Side-chain edits in a minibinder against a Thalassiosira oceanica protein

The target was a cyclic nucleotide-binding domain-containing protein from Thalassiosira oceanica.

Target sequence: MIQKRVRKRDAAAINHLAGQYYLGQLGLTKDVPRAIELWIEAAELGSVDAHYKLGDTYYHGDGAQQDKPRGVHHWQEAAMKGDVWSRSCLGLAEYNQGNCKLAVQHWMIAAKMGDEDSLNSIKEMFIDGHATKARYAEALRGYGDAVEEMKSHQREEAKRL

Starting binder: MKHFSKRERLKSQLISLLIALEAILELIIEAINNGAPKSIIRLYFEEYVETYRDAKEVARKLQ

Backbone model:
Amino acid sequence: MIQKRVRKRDAAAINHLAGQYYLGQLGLTKDVPRAIELWIEAAELGSVDAHYKLGDTYYHGDGAQQDKPRGVHHWQEAAMKGDVWSRSCLGLAEYNQGNCKLAVQHWMIAAKMGDEDSLNSIKEMFIDGHATKARYAEALRGYGDAVEEMKSHQREEAKRL
Amino acid sequence: MKHFSKRERLKSQLISLLIALEAILELIIEAINNGAPKSIIRLYFEEYVETYRDAKEVARKLQ
């Protein structure tokens, strides 16, 4: 058995427990520092969602001292593995640095994966003169296609029941 | 007098929103002509309605 597969199951369980401590669920007292420790462990074991959560933690300083470069690194790890929310957050990070072209590139990717927040960000960039009409139309078309693809998949799954 | 006042910025935003409405309408017409699923057409129309509401709000601030 490959050691990475065993650790991947552990990563998901540790990430789930971290979420419970963060929210104070299932009889646990809310403990944000403990949640962060568990997310770090889960991320080291390959949890994509833990990377996303650590991105928020360090970029915004939520429960830890703010460290934007560390936050961006975690979002990059999650986005490379297909996490749509981290991709959208990378767009925000580039925007906050004044890199509007790179921000639009990240948001275009996320919008085409069905992320409404990224579509709205591209619309705002168009309104403010940082994206073209063509880019906004491309984003809306790609978003629509992605949402339709997800609905068609859901209908196919429902027919099997 | 500052010619890039809040009012001038609002006018520019309103123009951009009207252009966005045109772009969405073009997508709706294209989708209808190409026989796209009703769900895609509804999604574009919902974006049109939201964009129209944004334009009304900006216009209200100019009055």

All structures and binding outcomes here are predictions, with no measured affinities behind them.

The edit L27→M, in the binder's first helix, was predicted to impair binding. Neither the starting design nor this one settled into a reliable position on the target, so no contact could explain the difference. The starting design remained the parent.

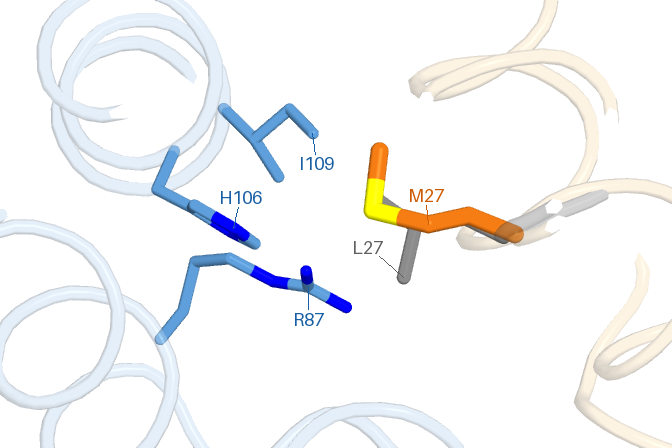
L27→M near target R87, H106 and I109, with the parent laid onto the new pose, the old side chain in gray, the new one in orange and target residues in blue. Each close-up shows one of several predicted models, with close polar atoms joined by dashes; the text goes by what most predictions agree on, which may be fewer bonds.

With E30→F, predicted affinity fell. An acid in the first helix became an aromatic residue, but the binding mode remained uncertain and offered no explanation.

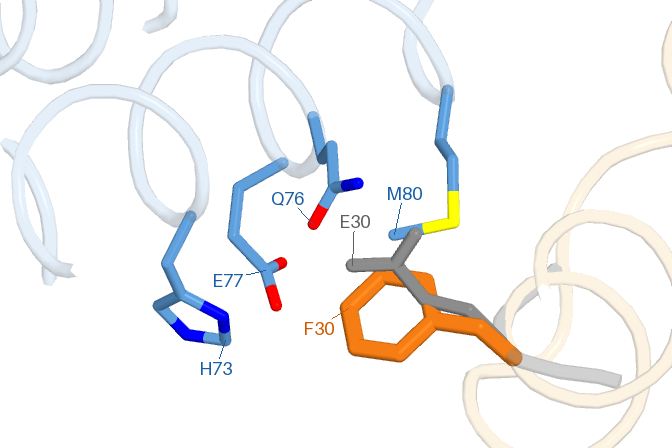
E30→F near target H73, Q76, E77 and M80, with the parent laid onto the new pose.

Y44→K, in the second helix, came out behind in the prediction. Exchanging the ring for a flexible, charged chain again gave no trustworthy complex to interpret.

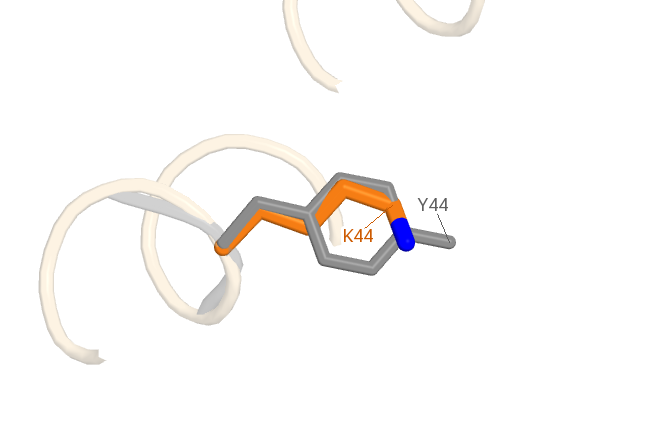
Y44→K, with the parent laid onto the new pose and no target residue close enough to draw.

The design carrying S16→K/E26→L was expected to be a weaker binder. These first-helix edits made the binder more positive, but its placement stayed unresolved and their effects could not be separated.

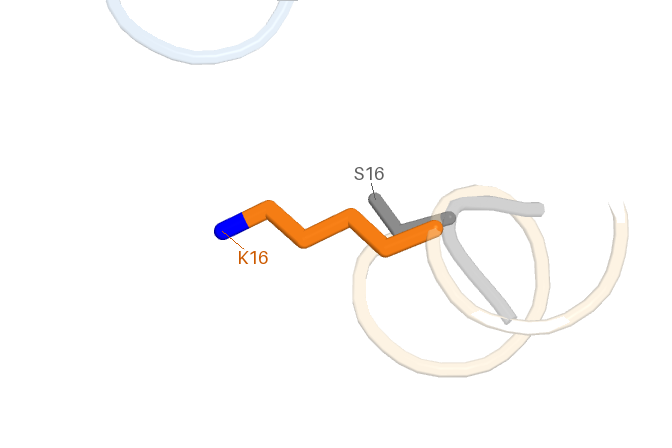
S16→K, with the parent laid onto the new pose and no target residue close enough to draw.

S12→Y/Q13→K was predicted to improve binding. The binder now took a definite position on the target, although the new first-helix residues did little there: Y12 had no consistent partner, and K13 only grazed target I127. These contacts did not explain the gain, and neither edit could be credited alone. This design became the parent.

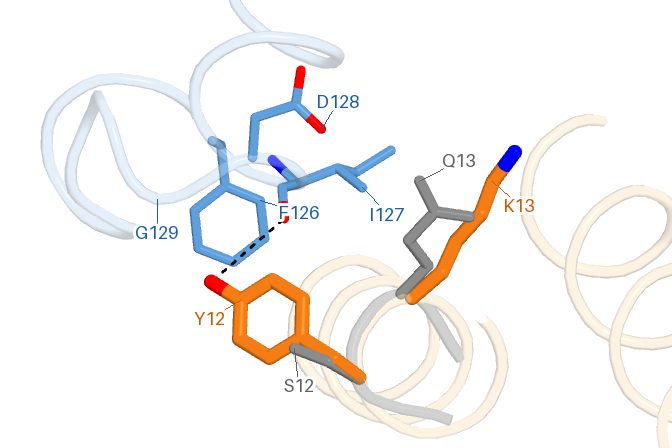
S12→Y/Q13→K near target F126, I127, D128 and G129.

For K13→Y/E30→H, predicted affinity fell sharply. In the parent, K13 had brushed target I127 and E30 had formed a salt bridge with target R141. With both replaced, the model could no longer place the binder reliably. Histidine lacks the negative charge that suits an arginine partner, making the bridge a plausible cause, though the edit at 13 may also have mattered.

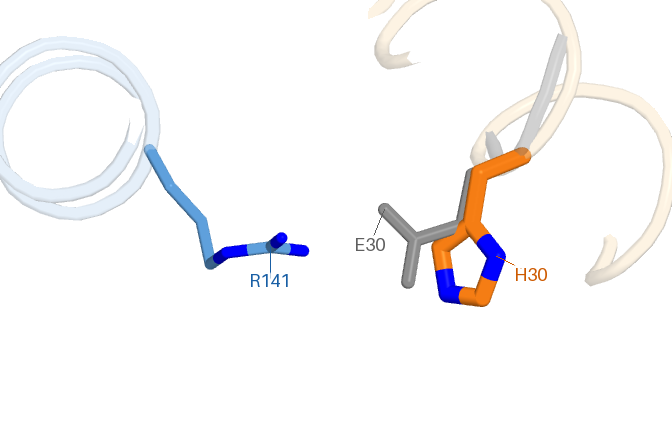
E30→H beside target R141, with the new design laid onto the parent's pose.

Y44→K, made on the new parent, was predicted to impair binding severely. Y44 had lain against target L140 and R141, and without it the pose became uncertain. A tyrosine ring offers a broad face to both leucine and the long arginine side chain. Lysine probably gave up that packing while bringing a positive charge near R141.

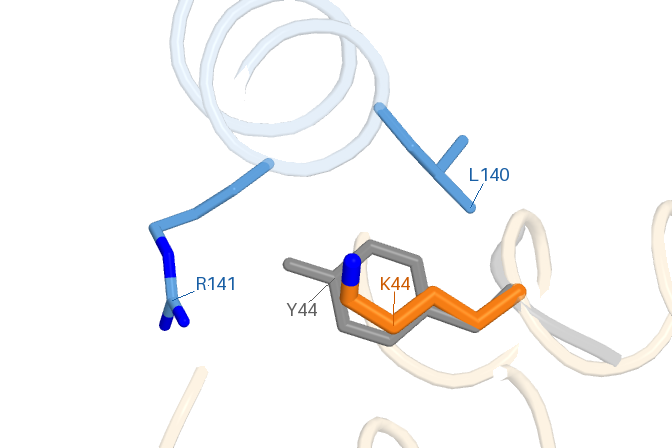
Y44→K beside target L140 and R141, with the new design laid onto the parent's pose.

E50→K came out far ahead in the prediction. In the second helix, E50 had made no lasting contact, whereas K50 formed a hydrogen bond with target N120. Target E116 also lay nearby, so reversing the charge probably replaced an unfavorable pairing of acids with an attraction. The edit was carried forward into the parent.

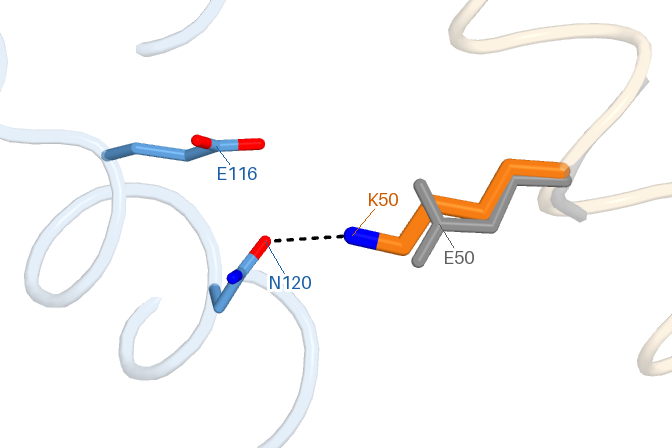
E50→K beside target E116 and N120.

With A20→I, predicted affinity rose. The small first-helix alanine had touched only target Y136, while isoleucine reached K123 and F126 as well. Binder S16 also gained contact with F126, although binder L17 lost its contact with target I127. The branched side chain appeared to fill space between the aromatic rings and the hydrocarbon part of the lysine. This design became the parent.

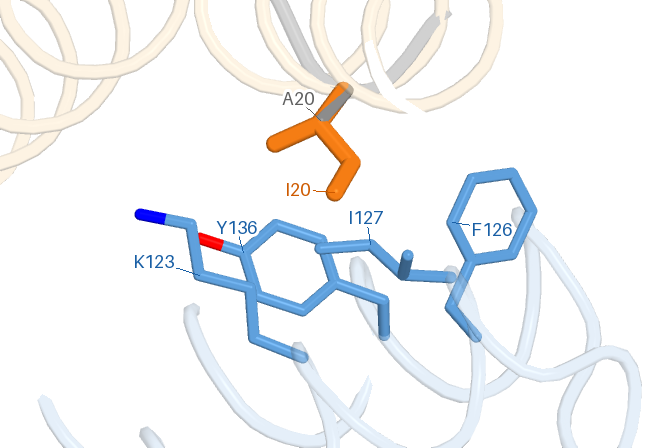
A20→I among target K123, F126, I127 and Y136.

S16→K left predicted affinity about where it was. Like serine, lysine rested against target F126 and I127. It added a hydrogen bond to the F126 backbone, and binder I20 gained contact with I127. The cost of ordering a flexible side chain may have offset these additions. The parent kept S16.

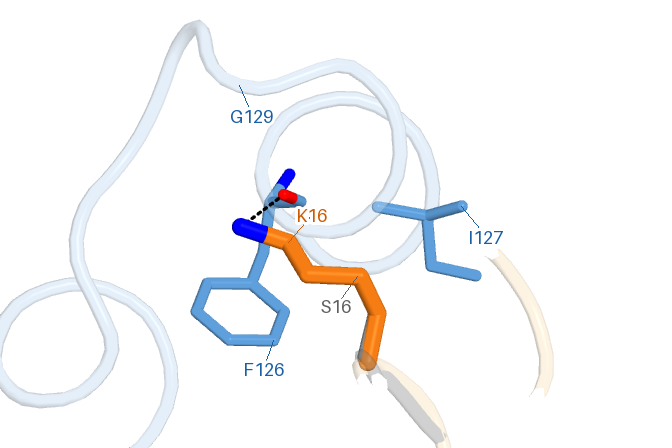
S16→K near target F126, I127 and G129.

The I40→M/L43→F design was expected to be a weaker binder. In the second helix, M40 kept the isoleucine's contact with target E148 and added G144. L43 had fitted against target Y143, G144 and V147, while F43 kept Y143 and G144 but exchanged V147 for L140. Farther along, binder K50 lost its hydrogen bond to target N120. Glycine lets a partner helix approach closely, and the new shapes may have disturbed that fit, though neither edit was tested alone.

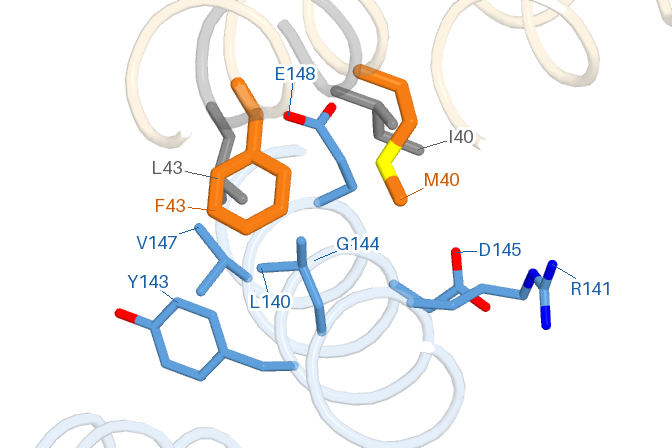
I40→M/L43→F facing target L140, Y143, G144, V147 and E148.

S16→K/A23→M came out behind in the prediction. A23 had touched target K133, and the longer methionine reached F126 and Y136 too, but the binder shifted. K16 formed a salt bridge with target E124 and kept contact with I127 while leaving F126. Binder I20 traded Y136 for I127, binder L27 gained K133 and Y136, and binder I19 lost F126 and K133. Since S16→K alone had been neutral, the extra bulk at 23 was the likelier cause, perhaps acting together with the lysine.

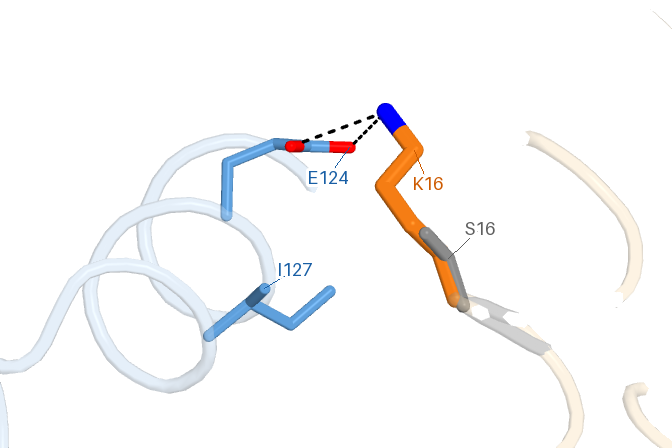
S16→K beside target E124 and I127, with the parent laid onto the new pose.

S16→K/L27→M was predicted to impair binding greatly. L27 had sat against target A137 and L140. In a shifted pose, M27 kept A137 but left L140 for K133 and Y136, and K16 again paired with target E124 and touched I127. Binder I19 lost target F126 and K133, and binder A23 moved from K133 to F126. New contacts from binder I20 to target I127 and a salt bridge from binder E30 to target K133 did not compensate. Given the neutral result for S16→K alone, leucine's branched shape probably helped hold the helix in register.

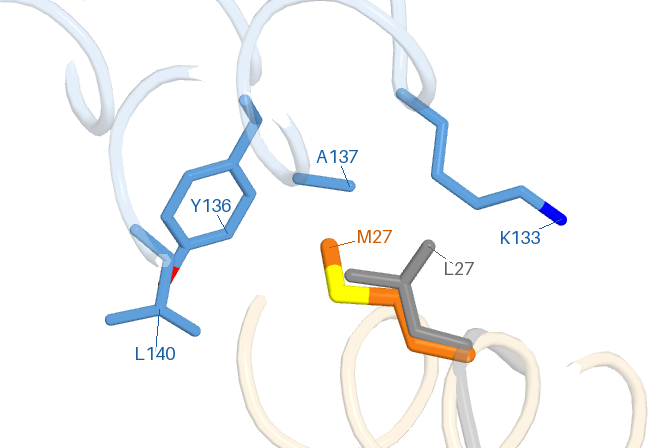
L27→M among target K133, Y136, A137 and L140, with the parent laid onto the new pose.

I19→L made no clear difference to predicted binding. Isoleucine had touched target F126 and K133, while leucine kept only F126, and the salt bridge from binder E26 to K133 disappeared. Hydrophobic cover for F126 seemed to matter more than those contacts with K133. The parent was unchanged.

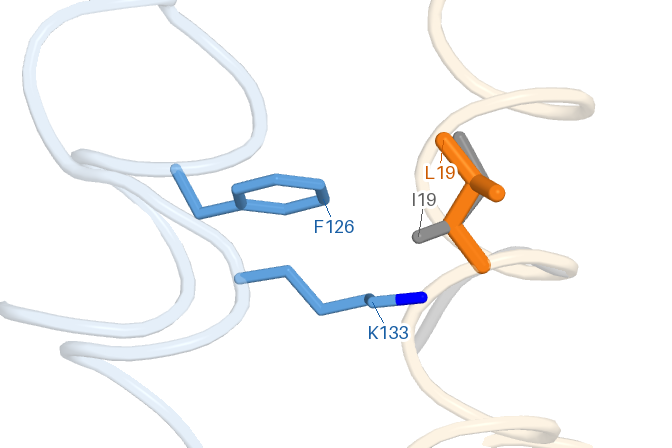
I19→L beside target F126 and K133.

Predicted affinity dropped steeply with S39→K/E47→M. In the second helix, S39 had donated a hydrogen bond to target E148, which K39 scarcely reached despite its complementary charge. E47 had formed a salt bridge with target K123 and a hydrogen bond with Y136 while lying against L140. Methionine preserved only the L140 contact, and the bond from binder K50 to target N120 was lost too. Removing the carboxylate probably left polar groups unsatisfied within the interface, but the two edits could not be weighed separately.

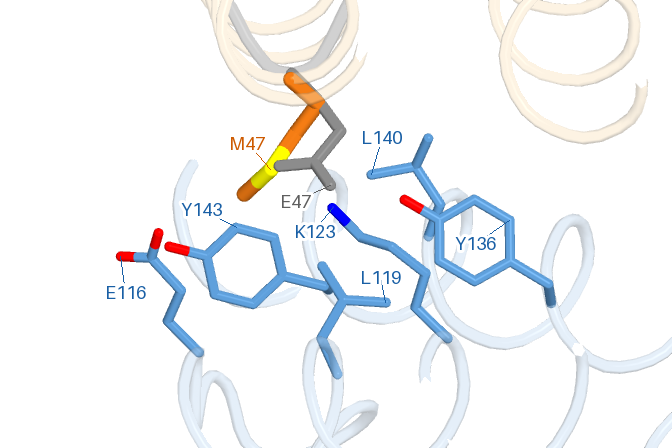
E47→M among target E116, L119, K123, Y136, L140 and Y143.

The L27→H design was expected to be a much weaker binder. Histidine kept the leucine's contacts with target A137 and L140, reached R141 and formed a hydrogen bond to the A137 backbone. Binder Y44, however, lost its contact with R141. A polar ring was probably costly to bury here and may have disturbed the neighboring packing. As with methionine, having more partners did not mean a better fit.

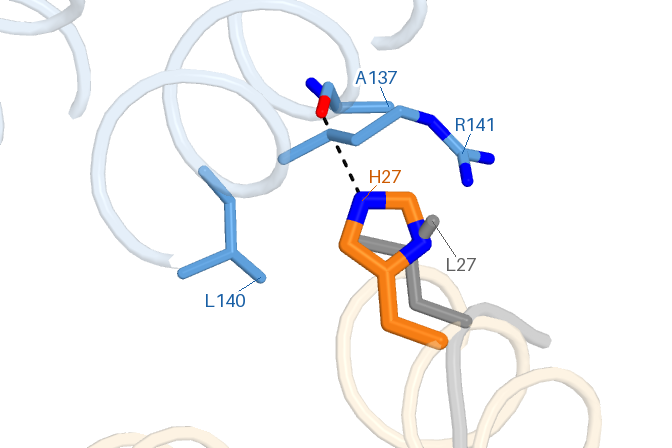
L27→H beside target A137, L140 and R141.

With E26→D, the prediction hardly moved. The shorter acid in the first helix barely reached target K133, with which glutamate had formed a salt bridge. Together with I19→L, this suggested that the bridge contributed little, perhaps because binder E22 could also pair with K133. The parent retained E26.

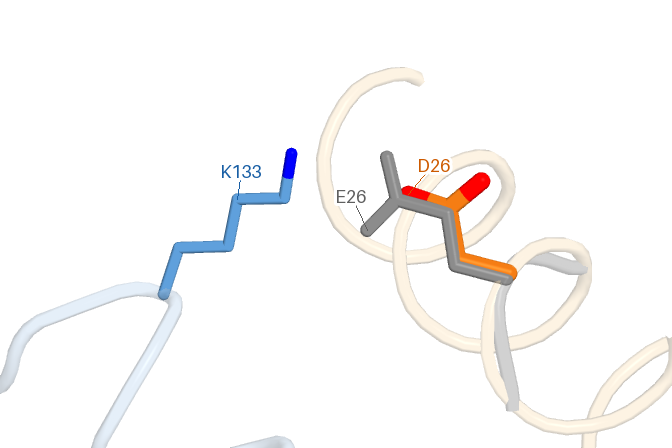
E26→D beside target K133.

T51→S/D54→Q came out level with the parent in the prediction. In the second helix, serine kept the threonine's hydrogen bond to target K123 but lost its packing there. Q54 formed a hydrogen bond with the same lysine, which D54 had only skimmed. The changes may have been individually minor or may have cancelled, and neither was kept.

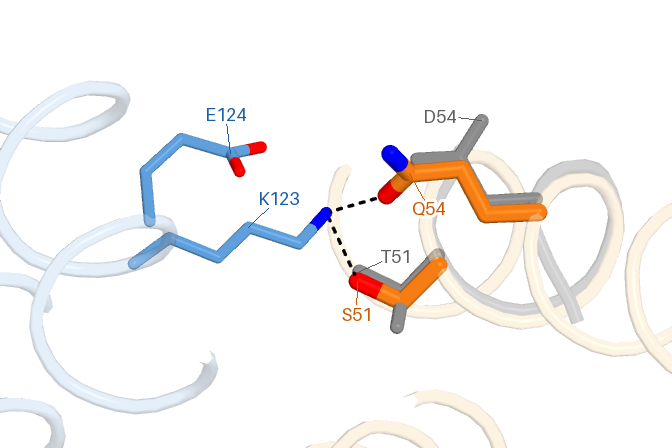
T51→S/D54→Q near target K123 and E124.

S16→D/T51→R fell far behind in the prediction. D16 kept the serine's contacts with target F126 and I127, though it set a charge against hydrophobic side chains. R51 still touched target K123 and gained a hydrogen bond to N120, but it replaced the threonine's bond to K123 with a close approach of like charges. The salt bridge from binder E47 to K123 and the bond from binder K50 to N120 both disappeared. Disruption by arginine was a likely explanation, although a cost from D16 could not be excluded.

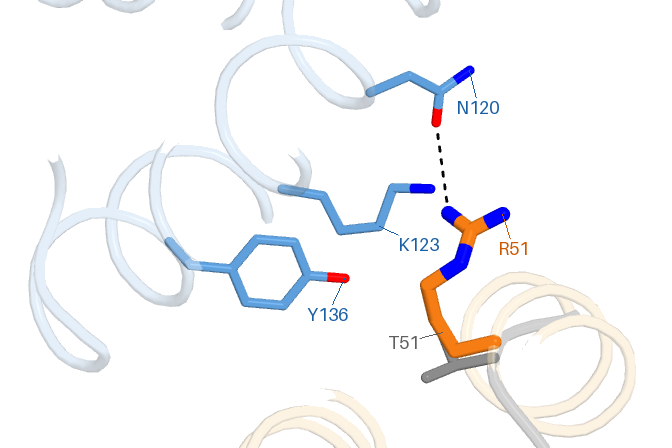
T51→R among target N120, K123 and Y136.

The best design overall carried S12→Y/Q13→K/A20→I/E50→K. It had a confidently modelled interface, in which K50 both bonded to target N120 and formed a salt bridge with E116, and it was expected to be a far stronger binder than the starting design.

Best binder: MKHFSKRERLKYKLISLLIILEAILELIIEAINNGAPKSIIRLYFEEYVKTYRDAKEVARKLQ

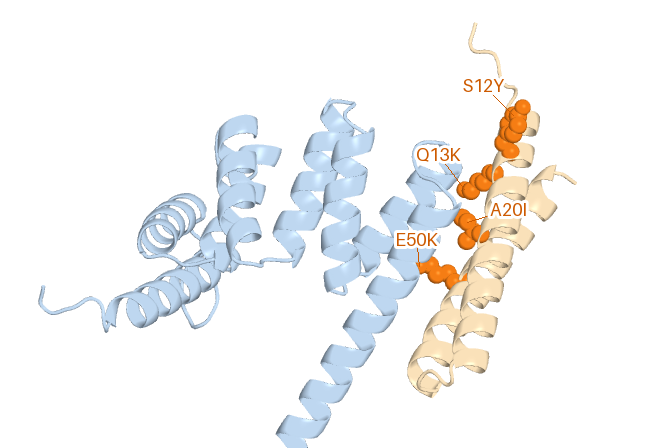
The final complex, with the target in pale blue, the binder in pale orange and the side chains that differ from the start as orange spheres.

For this target, the predictions favored two helices presenting well-fitted hydrophobic side chains. On the binder, these were isoleucine at 20 against target K123, F126 and Y136, leucine at 27 against A137 and L140, and tyrosine at 44 against L140 and R141. Binder I24 also covered Y136 and L140 but was never varied. Edits made in pairs gave more tentative support for a small residue at 23 and for I40 and L43 along the target surface from Y143 to E148.

Among polar contacts, the clearest predicted preference was for lysine at binder position 50, facing target E116 and N120. Paired edits also supported glutamate at 47 for target K123 and Y136, a small hydroxyl residue at 51 for K123, glutamate at 30 for R141 and serine at 39 for E148. Y12 and K13 arrived with the defined pose, but their roles remained unexplained. Binder positions 16, 19 and 26 each tolerated a substitution with no predicted gain.

The predictions argued against an acid at binder position 50, positive charge close to target K123 or R141, histidine and probably methionine at 27, and added bulk where the helices already met closely. Extra contacts did not raise predicted affinity when they came with a shifted binder or disrupted the polar network around target N120 and K123.